# Designing against the mixed polar and aromatic face of a DUF192 domain protein

## The site and the starting binder

The target is a DUF192 domain-containing protein from Bdellovibrionota, and the sequence used here may be only one domain of it. The site poses a mixed chemical problem. Exposed aromatic side chains ask for packing, while arginines, a lysine and several acids sit close by, so a group that suits one target residue may clash in charge with its neighbour. Strands and loops at the site also offer backbone hydrogen bonds. A binder has to satisfy all three at once.

Structures and binding effects alike are computed here; nothing has been measured in the laboratory.

Target sequence: MNKFMPQIWLKLTLFLVFSSFYGCQDETIKSQSTSPIDEPTFKQLRAGVKNDPLDSVRRFNIAHPSGRLIKTVLLYSVKEHEVGLSGTKDHEFDDNEGALFWYDAVGLRRFWMPDTYFNLDLVFLDSELRVIDVDKDLEAHPGREEPPAIKFSKSVRARHVLEIKSASDFASAIKVGDQLKVLSPLNLSQIESKIHQMR

Starting binder sequence: MKKLSKEELAEIIKKYLEEFKKQETTESKEEVTQELIKELREKGPKDLDEEELEDLLAVSGSGPGAEERAFKRLEKYLLKRR

Predicted starting complex, target first:
Amino acid sequence: MNKFMPQIWLKLTLFLVFSSFYGCQDETIKSQSTSPIDEPTFKQLRAGVKNDPLDSVRRFNIAHPSGRLIKTVLLYSVKEHEVGLSGTKDHEFDDNEGALFWYDAVGLRRFWMPDTYFNLDLVFLDSELRVIDVDKDLEAHPGREEPPAIKFSKSVRARHVLEIKSASDFASAIKVGDQLKVLSPLNLSQIESKIHQMR
Amino acid sequence: MKKLSKEELAEIIKKYLEEFKKQETTESKEEVTQELIKELREKGPKDLDEEELEDLLAVSGSGPGAEERAFKRLEKYLLKRR
Repeated sequence: MNKFMPQIWLKLTLFLVFSSFYGCQDETIKSQSTSPIDEPTFKQLRAGVKNDPLDSVRRFNIAHPSGRLIKTVLLYSVKEHEVGLSGTKDHEFDDNEGALFWYDAVGLRRFWMPDTYFNLDLVFLDSELRVIDVDKDLEAHPGREEPPAIKFSKSVRARHVLEIKSASDFASAIKVGDQLKVLSPLNLSQIESKIHQMR
Repeated sequence: MKKLSKEELAEIIKKYLEEFKKQETTESKEEVTQELIKELREKGPKDLDEEELEDLLAVSGSGPGAEERAFKRLEKYLLKRR
């Protein structure tokens, strides 16, 4: 009696339940996010991404009073900030390049920098790009393994933060109080306006 | 005045870490931070320094996992002071 049906019933019952719940679970479990691939790297942002809402303000030069220049990539979103320069190899980032972490308001800025491959200076900036503090020679931390412990930077109340290679001539020239200048078809006020409009 | 238990603190930390990770802007992350500070003041030690709490929770820049680390440091700090 039960021998004729156990295999058929078990397979049919398991198949129906499995198909219904597995389909729903598969959508919620496996495909919840493609987050590592969805986040643009620094290199991708520098090269240009498709349909970038910030394309007109993504890349510009900054001049130091000494006449030194740095080519910057503006990082705005939380996800762009989280990626930052992580994963960027030493040969992929030049001494004349910078990552500009752009924020909408003044706040406490403290950086945690795993998966970094060169030493960085952090230049803390007010809303007018005046240097208000510098954290110099933050050590690279290849990968994410501890020990050694991944250290945080000092905490500074600032509007923006510029990351540059510690070995750069630009970094060696930076002093607290220096006024940095945007070199772009757009001035700083126009950059602010474009970012605000994108919100 | 009731002390936060270790378990109650862990639940608060988990709640706000999850909410913090959902935010897509720096402004909304700061709002979650202020909500957390408010809840800690209501349920925890009354003499908490808001600037010190904000400093412990400050998370900017590169590197996935910084949020979890900041909240873990906050939890450790609060366990010592509860």

The starting binder is a small helical protein of 82 residues. Its helix 2 approaches target Tyr103 and Val78. Helix 3 places Glu54 and Asp55 against target Arg157 and Arg110. The loop after helix 3 runs along target Glu82 and Arg110, and helix 4 lays Ala66, Arg69 and Arg73 near target Trp112 and Phe152. In what follows, each mutant is compared with the parent sequence, meaning the best design so far.

## The loop between helices 3 and 4, and helix 2

It is Asp47→Glu/Ser60→Asp/Ser62→Gly whose consequences for binding are reported here: binding is predicted to improve. All three positions lie in binder loops. Residue 47 has no steady target contact before or after. Ser60 hydrogen-bonds to the backbone of target Leu108, pairs backbone to backbone with Arg110, and packs on Arg109 and Phe111; Asp60 instead hydrogen-bonds to Tyr103 and keeps the Phe111 packing. Ser62 makes only slight contacts, whereas Gly62 forms a backbone hydrogen bond with Glu82. The whole pose shifts, gaining a salt bridge from binder Glu30 to target Arg109 but losing the one from Arg69 to Glu146. The polar link to Tyr103 probably helps, though no single mutation can be credited. All three enter the parent sequence.

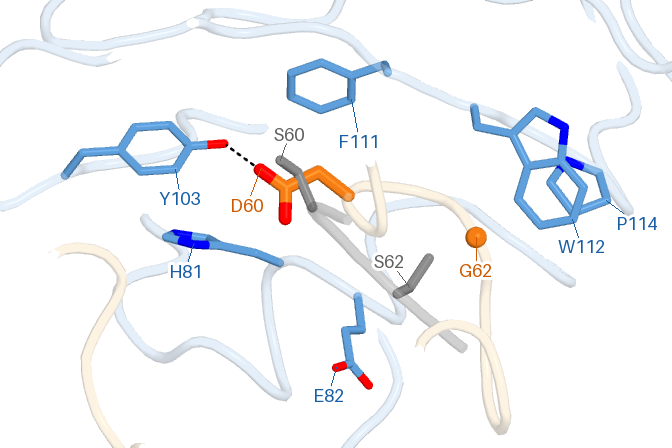
Ser60→Asp and Ser62→Gly near target His81, Glu82, Tyr103, Phe111, Trp112 and Pro114, with the old side chains gray, the new ones orange and the target residues blue. Each close-up shows one of several predicted models, with close polar atoms joined by dashes; only those that persist from model to model count as bonds in the text.

With Glu31→Asp/Gln34→Arg/Arg73→Leu, the binder is predicted to hold the target far less firmly. In the parent, Glu31 on helix 2 only grazes target Ile8, and Gln34 has no steady partner. Arg73, on helix 4, packs against Trp112 and Phe152. The model cannot place this mutant reliably, so its new contacts can't be read. Leu73 is greasy enough for an aromatic patch but lacks arginine's length and charge, which may matter here; the other two changes could share the blame. The parent sequence stands.

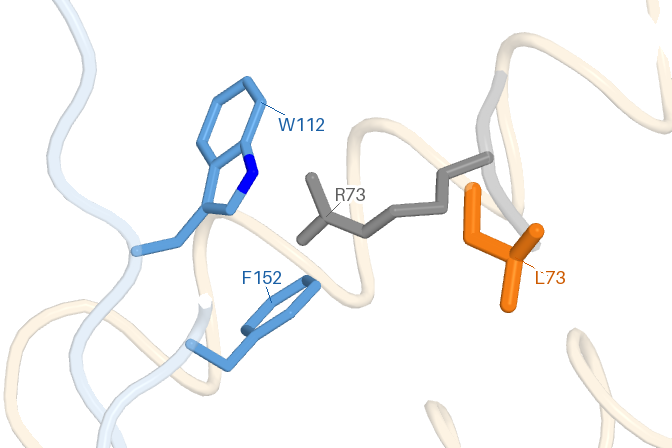
Arg73→Leu beside target Trp112 and Phe152, with the mutant laid onto the earlier pose.

Glu19→Lys/Glu35→Arg/Gly61→Ser is predicted to weaken binding severely. Glu19 on helix 1 and Glu35 on helix 2 have no steady target contact in the parent. Gly61 is different: this loop residue pairs through its backbone with target His81 and Glu82. Again the mutant has no trustworthy placement. Serine's extra bulk may disturb that close backbone pairing, but two charge reversals come with it, so the cause stays open. None of the three is kept.

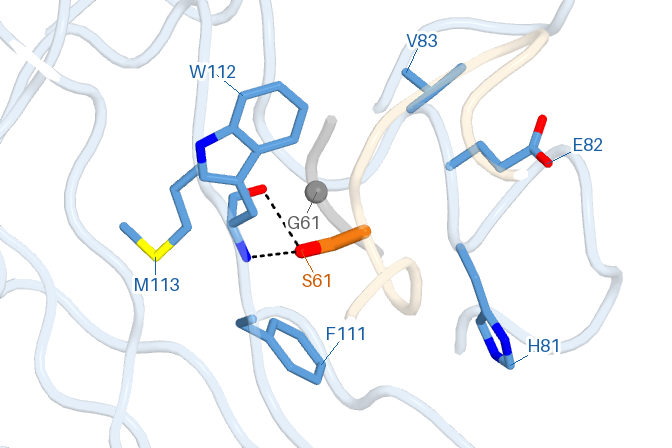
Gly61→Ser in the binder loop, near target His81, Glu82, Val83, Phe111, Trp112 and Met113.

## Helix 1 and the acidic side of helix 3

Tried Lys21→Met; binding to the target drops, per model. Lys21 sits on helix 1 and has no steady contact with the target, and neither does Met21. This mutation stands alone, so the predicted loss belongs to it, yet the contacts do not explain it. The parent keeps Lys21.

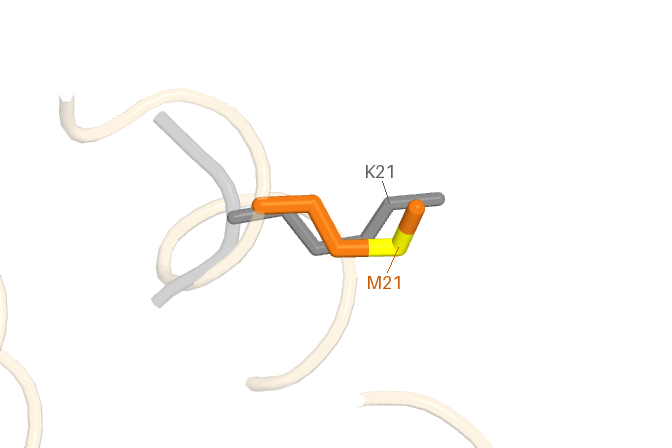
Lys21→Met on binder helix 1, with no target residue close enough to be drawn.

It is Glu24→Asp/Glu54→Asp whose consequences for binding are reported here: binding is predicted to worsen. Residue 24, in the loop before helix 2, brushes target Val78 with either side chain. Glu54, on helix 3, lightly touches Leu108 and Arg157 in the parent, and Asp54 has no steady contact at all. Elsewhere, the salt bridge from binder Glu30 to target Arg109 disappears, while Arg69 gains packing on Arg144. Aspartate keeps the negative charge but is shorter, which may leave it out of reach of Arg157. The two changes are not separated, and both are dropped.

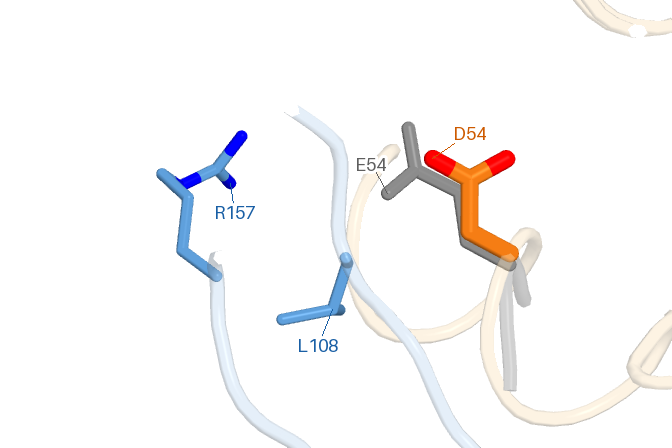
Glu54→Asp on binder helix 3, near target Leu108 and Arg157.

With Glu54→Leu/Asp60→Ser/Pro64→Ala, the binder is predicted to hold the target much less firmly. Leu54 gives up a negative charge near Arg157. Ser60 restores the starting residue in place of an Asp that hydrogen-bonds to Tyr103 and packs on Phe111. Pro64, in the same loop, has only light contact with target Glu39, Ser86 and Arg144. No dependable pose exists for the mutant. Removing two acids from a region rich in arginine plausibly hurts, but the share of each change is unknown. The parent sequence remains unchanged.

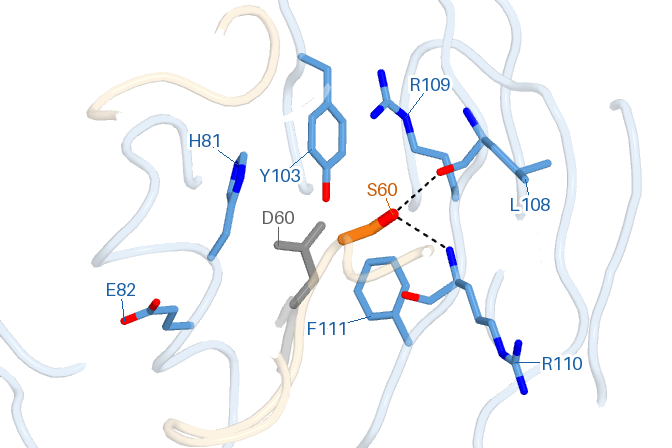
Asp60→Ser in the binder loop, near target His81, Glu82, Tyr103, Leu108, Arg109, Arg110 and Phe111.

Lys22→Gly has essentially no effect on predicted binding. Lys22 is on helix 1, and neither it nor Gly22 makes a steady target contact, which fits the flat result. With nothing gained, the parent keeps its lysine.

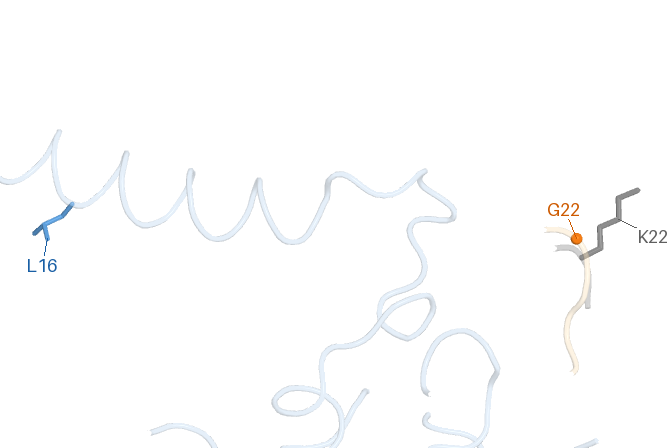
Lys22→Gly on binder helix 1, with target Leu16 the nearest residue drawn.

Tried Glu24→Ile/Asp55→Ile/Arg73→Leu; binding to the target drops steeply, per model. In the parent, Asp55 on helix 3 forms a salt bridge with target Arg110, packs on it, and hydrogen-bonds to Ser155. Arg73 packs on Trp112 and Phe152, while Glu24 merely brushes Val78. The mutant's pose is too uncertain to interpret. Isoleucine can neither pair with Arg110's charge nor hydrogen-bond through its side chain to Ser155, a likely cost, although the Arg73 change may add its own. All three are left behind.

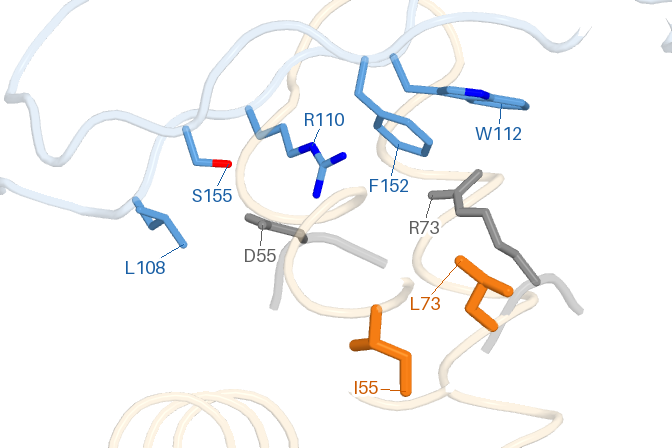
Asp55→Ile and Arg73→Leu near target Leu108, Arg110, Trp112, Phe152 and Ser155, with the mutant laid onto the earlier pose.

## Helix 4 opposite Lys79 and Glu82

It is Glu67→Leu whose consequences for binding are reported here: binding is predicted to improve greatly. Glu67 lies on helix 4, where it forms a salt bridge with target Lys79 but also sits against Glu82, a like charge. Leu67 touches Glu82 only lightly. Elsewhere, binder Glu24 gains a backbone pairing with Val78, and Glu51 gains a salt bridge with Arg157; Glu30 loses its link to Arg109, and Asp55 trades its salt bridge with Arg110 for a backbone hydrogen bond. Relief of the repulsion from Glu82 may explain part of the gain. As the only change, Leu67 earns the credit and joins the parent sequence.

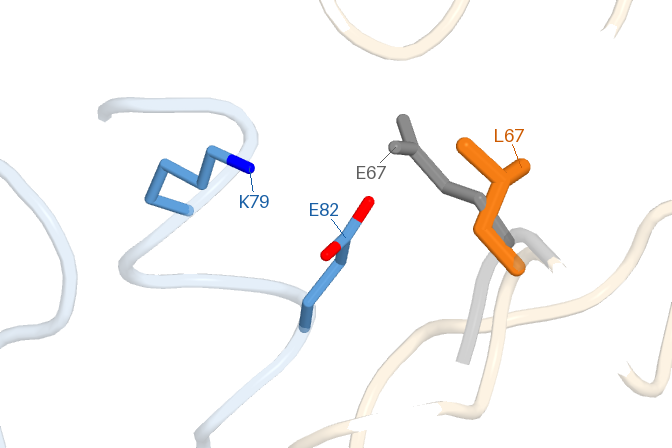
Glu67→Leu on binder helix 4, near target Lys79 and Glu82.

With Lys21→Arg/Leu56→Pro/Asp60→Asn, the binder is predicted to hold the target far less firmly. Lys21 makes no steady contact, and Leu56 on helix 3 just reaches Arg110. Asp60 now does more: it packs on His81 and Phe111, hydrogen-bonds to Tyr103, and pairs backbone to backbone with Trp112. The modelled placement is unreliable. Proline tends to break helices, so Leu56→Pro is a reasonable suspect, but the loss of charge at 60 is not ruled out. The parent carries on as before.

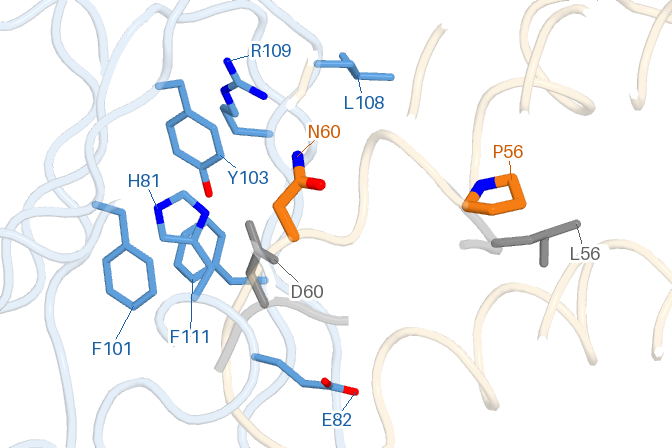
Leu56→Pro and Asp60→Asn near target His81, Glu82, Phe101, Tyr103, Leu108, Arg109 and Phe111.

Asp55→Ala/Leu56→Met/Gly62→Ser is predicted to weaken binding. Ala55 still packs on Arg110 but loses both the backbone hydrogen bond there and the hydrogen bond to Ser155. Met56 touches Arg110 as lightly as Leu56 does. Ser62 keeps its backbone bonds to Glu82, Trp112 and Arg144 and adds packing on Trp112 and Pro114. Binder Gly61 meanwhile loses its pairing with Glu82. Alanine's lack of a polar group for Ser155 is a likely cost, though the three changes are not separated. The parent retains Asp55, Leu56 and Gly62.

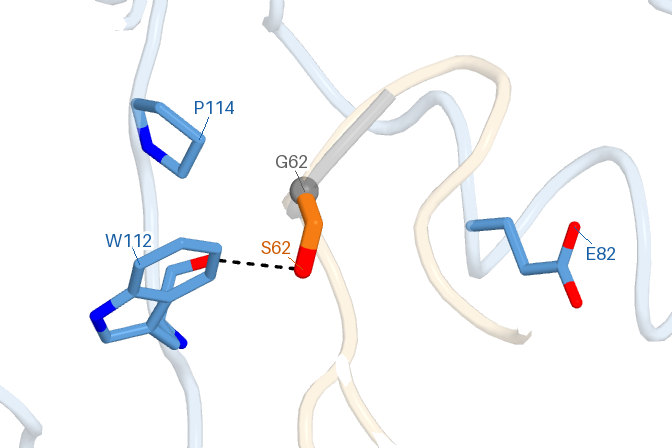
Gly62→Ser in the binder loop, near target Glu82, Trp112 and Pro114.

Tried Glu27→Met/Glu54→Asp/Gly63→Pro; binding to the target drops sharply, per model. Glu27, on helix 2, sits near the like charge of target Asp104. Glu54 now forms a full salt bridge with Arg157, and Gly63 pairs through its backbone with Glu82. No firm pose emerges for the mutant. Proline is rigid and less able than glycine to form backbone hydrogen bonds, so it may disrupt the loop, but that remains one candidate among three. None is adopted.

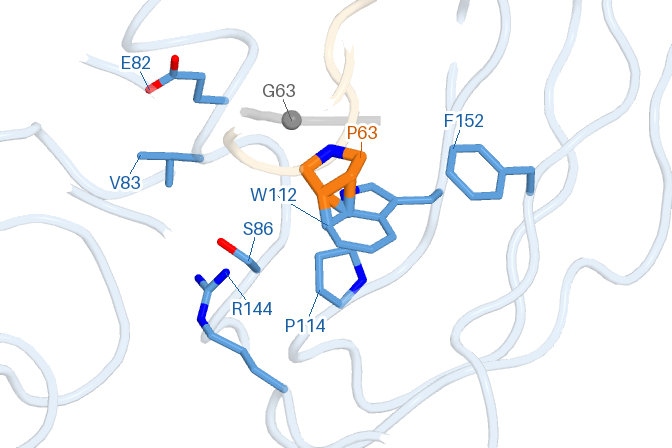
Gly63→Pro in the binder loop, near target Glu82, Val83, Ser86, Trp112, Pro114, Arg144 and Phe152.

It is Leu67→Arg whose consequences for binding are reported here: binding is predicted to worsen. Arg67 packs on target Glu82 and forms a salt bridge with it, and binder Asp55 regains its salt bridge with Arg110. Against that, Glu24 loses its pairing with Val78, Glu51 its packing on Leu108, and Asp60 its packing on His81. The local attraction perhaps costs more in the surrounding fit than it returns. Leu67 stays in the parent.

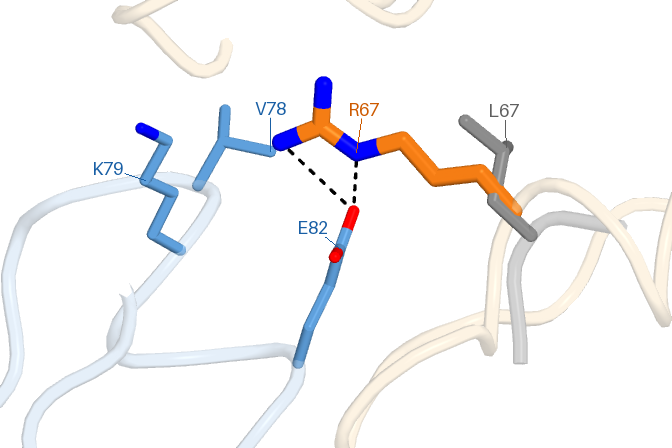
Leu67→Arg on binder helix 4, near target Val78, Lys79 and Glu82.

## The helices around Arg157, Trp112 and Asp104

With Glu51→Arg/Gly61→Pro/Arg69→Tyr, the binder is predicted to hold the target much less firmly. Glu51, on helix 3, packs on Leu108 and bridges to Arg157; Arg51 has no steady contact. Pro61 packs on His81, Phe101 and Phe111 but loses glycine's backbone pairing with His81 and Glu82. Tyr69 packs on Phe152, giving up Arg69's packing on Trp112, its bond to the backbone of Arg144 and its salt bridge with Glu146. The pose shifts, and new polar links to Arg109 and Arg157 do not rescue the prediction. Putting a positive charge where Arg157 wants a negative one probably contributes. The parent is unaltered.

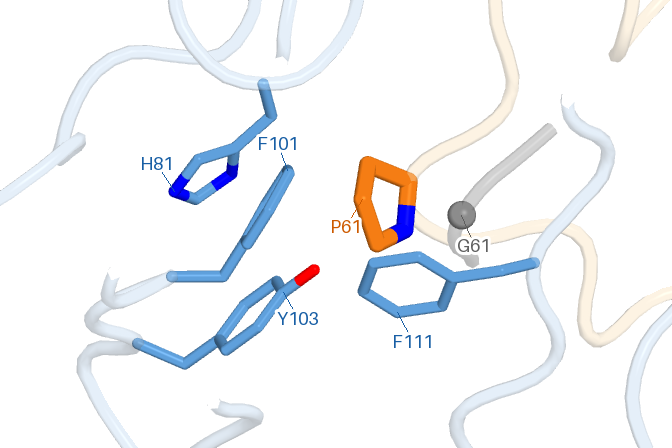
Gly61→Pro in the binder loop, near target His81, Phe101, Tyr103 and Phe111, with the old binder laid onto the new pose.

Glu27→Asn/Glu54→Asp/Arg69→Val is predicted to weaken binding. Asn27 gains a backbone hydrogen bond to target Asp104 and packs on it. Asp54, however, loses the salt bridge with Arg157, and Val69 keeps only the packing on Trp112, without the polar links to Arg144 and Glu146. Valine cannot replace arginine's charge, a probable part of the loss, but the trio is not untangled. The parent keeps its original three residues.

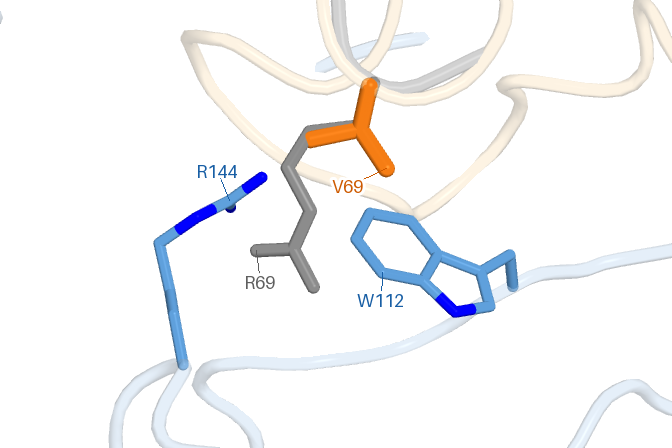
Arg69→Val on binder helix 4, near target Trp112 and Arg144, with the old binder laid onto the new pose.

Tried Glu51→Asp/Arg73→Met; binding to the target drops heavily, per model. Glu51 packs on Leu108 and bridges to Arg157, and Arg73 packs on Phe152. The mutant cannot be placed with confidence. Asp51 has the right charge on a shorter chain, and Met73 is flexible but uncharged; either could be responsible. Both are rejected.

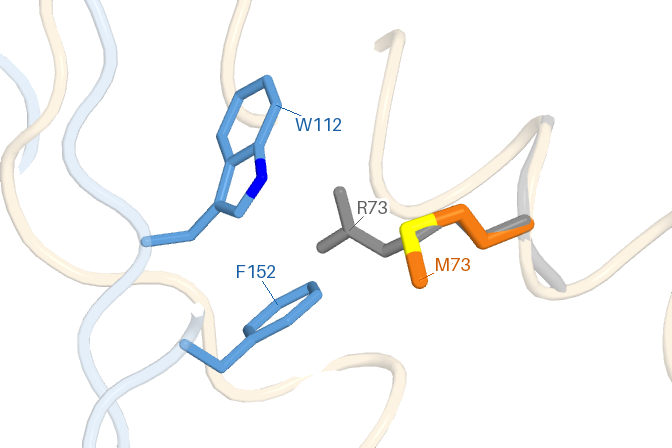
Arg73→Met on binder helix 4, near target Trp112 and Phe152, with the mutant laid onto the earlier pose.

It is Thr26→Ser/Asp55→Glu whose consequences for binding are reported here: binding is predicted to improve. Thr26, on helix 2, packs on Tyr103. Ser26 keeps that packing and adds hydrogen bonds to Asp104 through both its backbone and its side chain. Glu55 keeps Asp55's bonds to Arg110 and Ser155 and also packs on Ser155, consistent with a longer side chain of the same charge. The two gains cannot be apportioned. Both mutations enter the parent sequence.

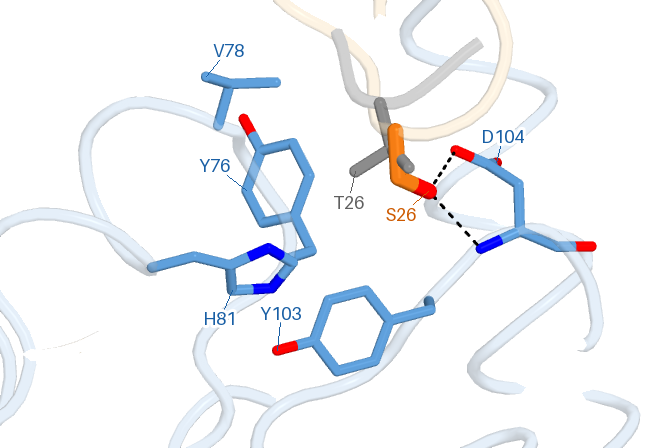
Thr26→Ser on binder helix 2, near target Tyr76, Val78, His81, Tyr103 and Asp104.

## What this site wants from a binder

The last parent sequence is the best design overall. It carries Thr26→Ser, Asp47→Glu, Asp55→Glu, Ser60→Asp, Ser62→Gly and Glu67→Leu, and its predicted binding is far better than that of the starting binder.

Final binder sequence: MKKLSKEELAEIIKKYLEEFKKQETSESKEEVTQELIKELREKGPKELDEEELEELLAVDGGGPGALERAFKRLEKYLLKRR

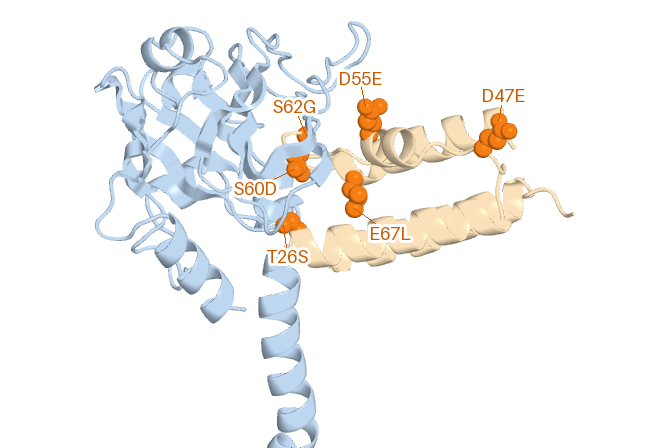
The whole final complex, with the target pale blue, the binder pale orange and the side chains that differ from the start shown as orange spheres.

The predictions favor acids on helix 3. Glu51 and Glu54 both reach Arg157, and every mutant that shortens, neutralizes or reverses either one is predicted to bind less well, always alongside other changes. At 55, an acid facing Arg110 and Ser155 looks better than Ala or Ile, and Glu may be better than Asp.

In the loop, Asp60 suits Tyr103 and Phe111, while Ser and Asn appear only in weaker mutants. Glycines at 61, 62 and 63 keep the backbone close to His81 and Glu82; serine or proline there is a poor bet, though never tested alone.

On helix 4, the clearest lesson is Leu67, since Glu and Arg both trail it in single changes. Arg69 serves Trp112 and Glu146 together, and Arg73 lies along Phe152; uncharged replacements at either have only accompanied losses. On helix 2, a small hydroxyl residue at 26 suits Tyr103 and Asp104.

Finally, distance from the target does not guarantee freedom. Lys22 tolerates Gly, but Lys21→Met is predicted to cost binding for reasons the contacts do not show.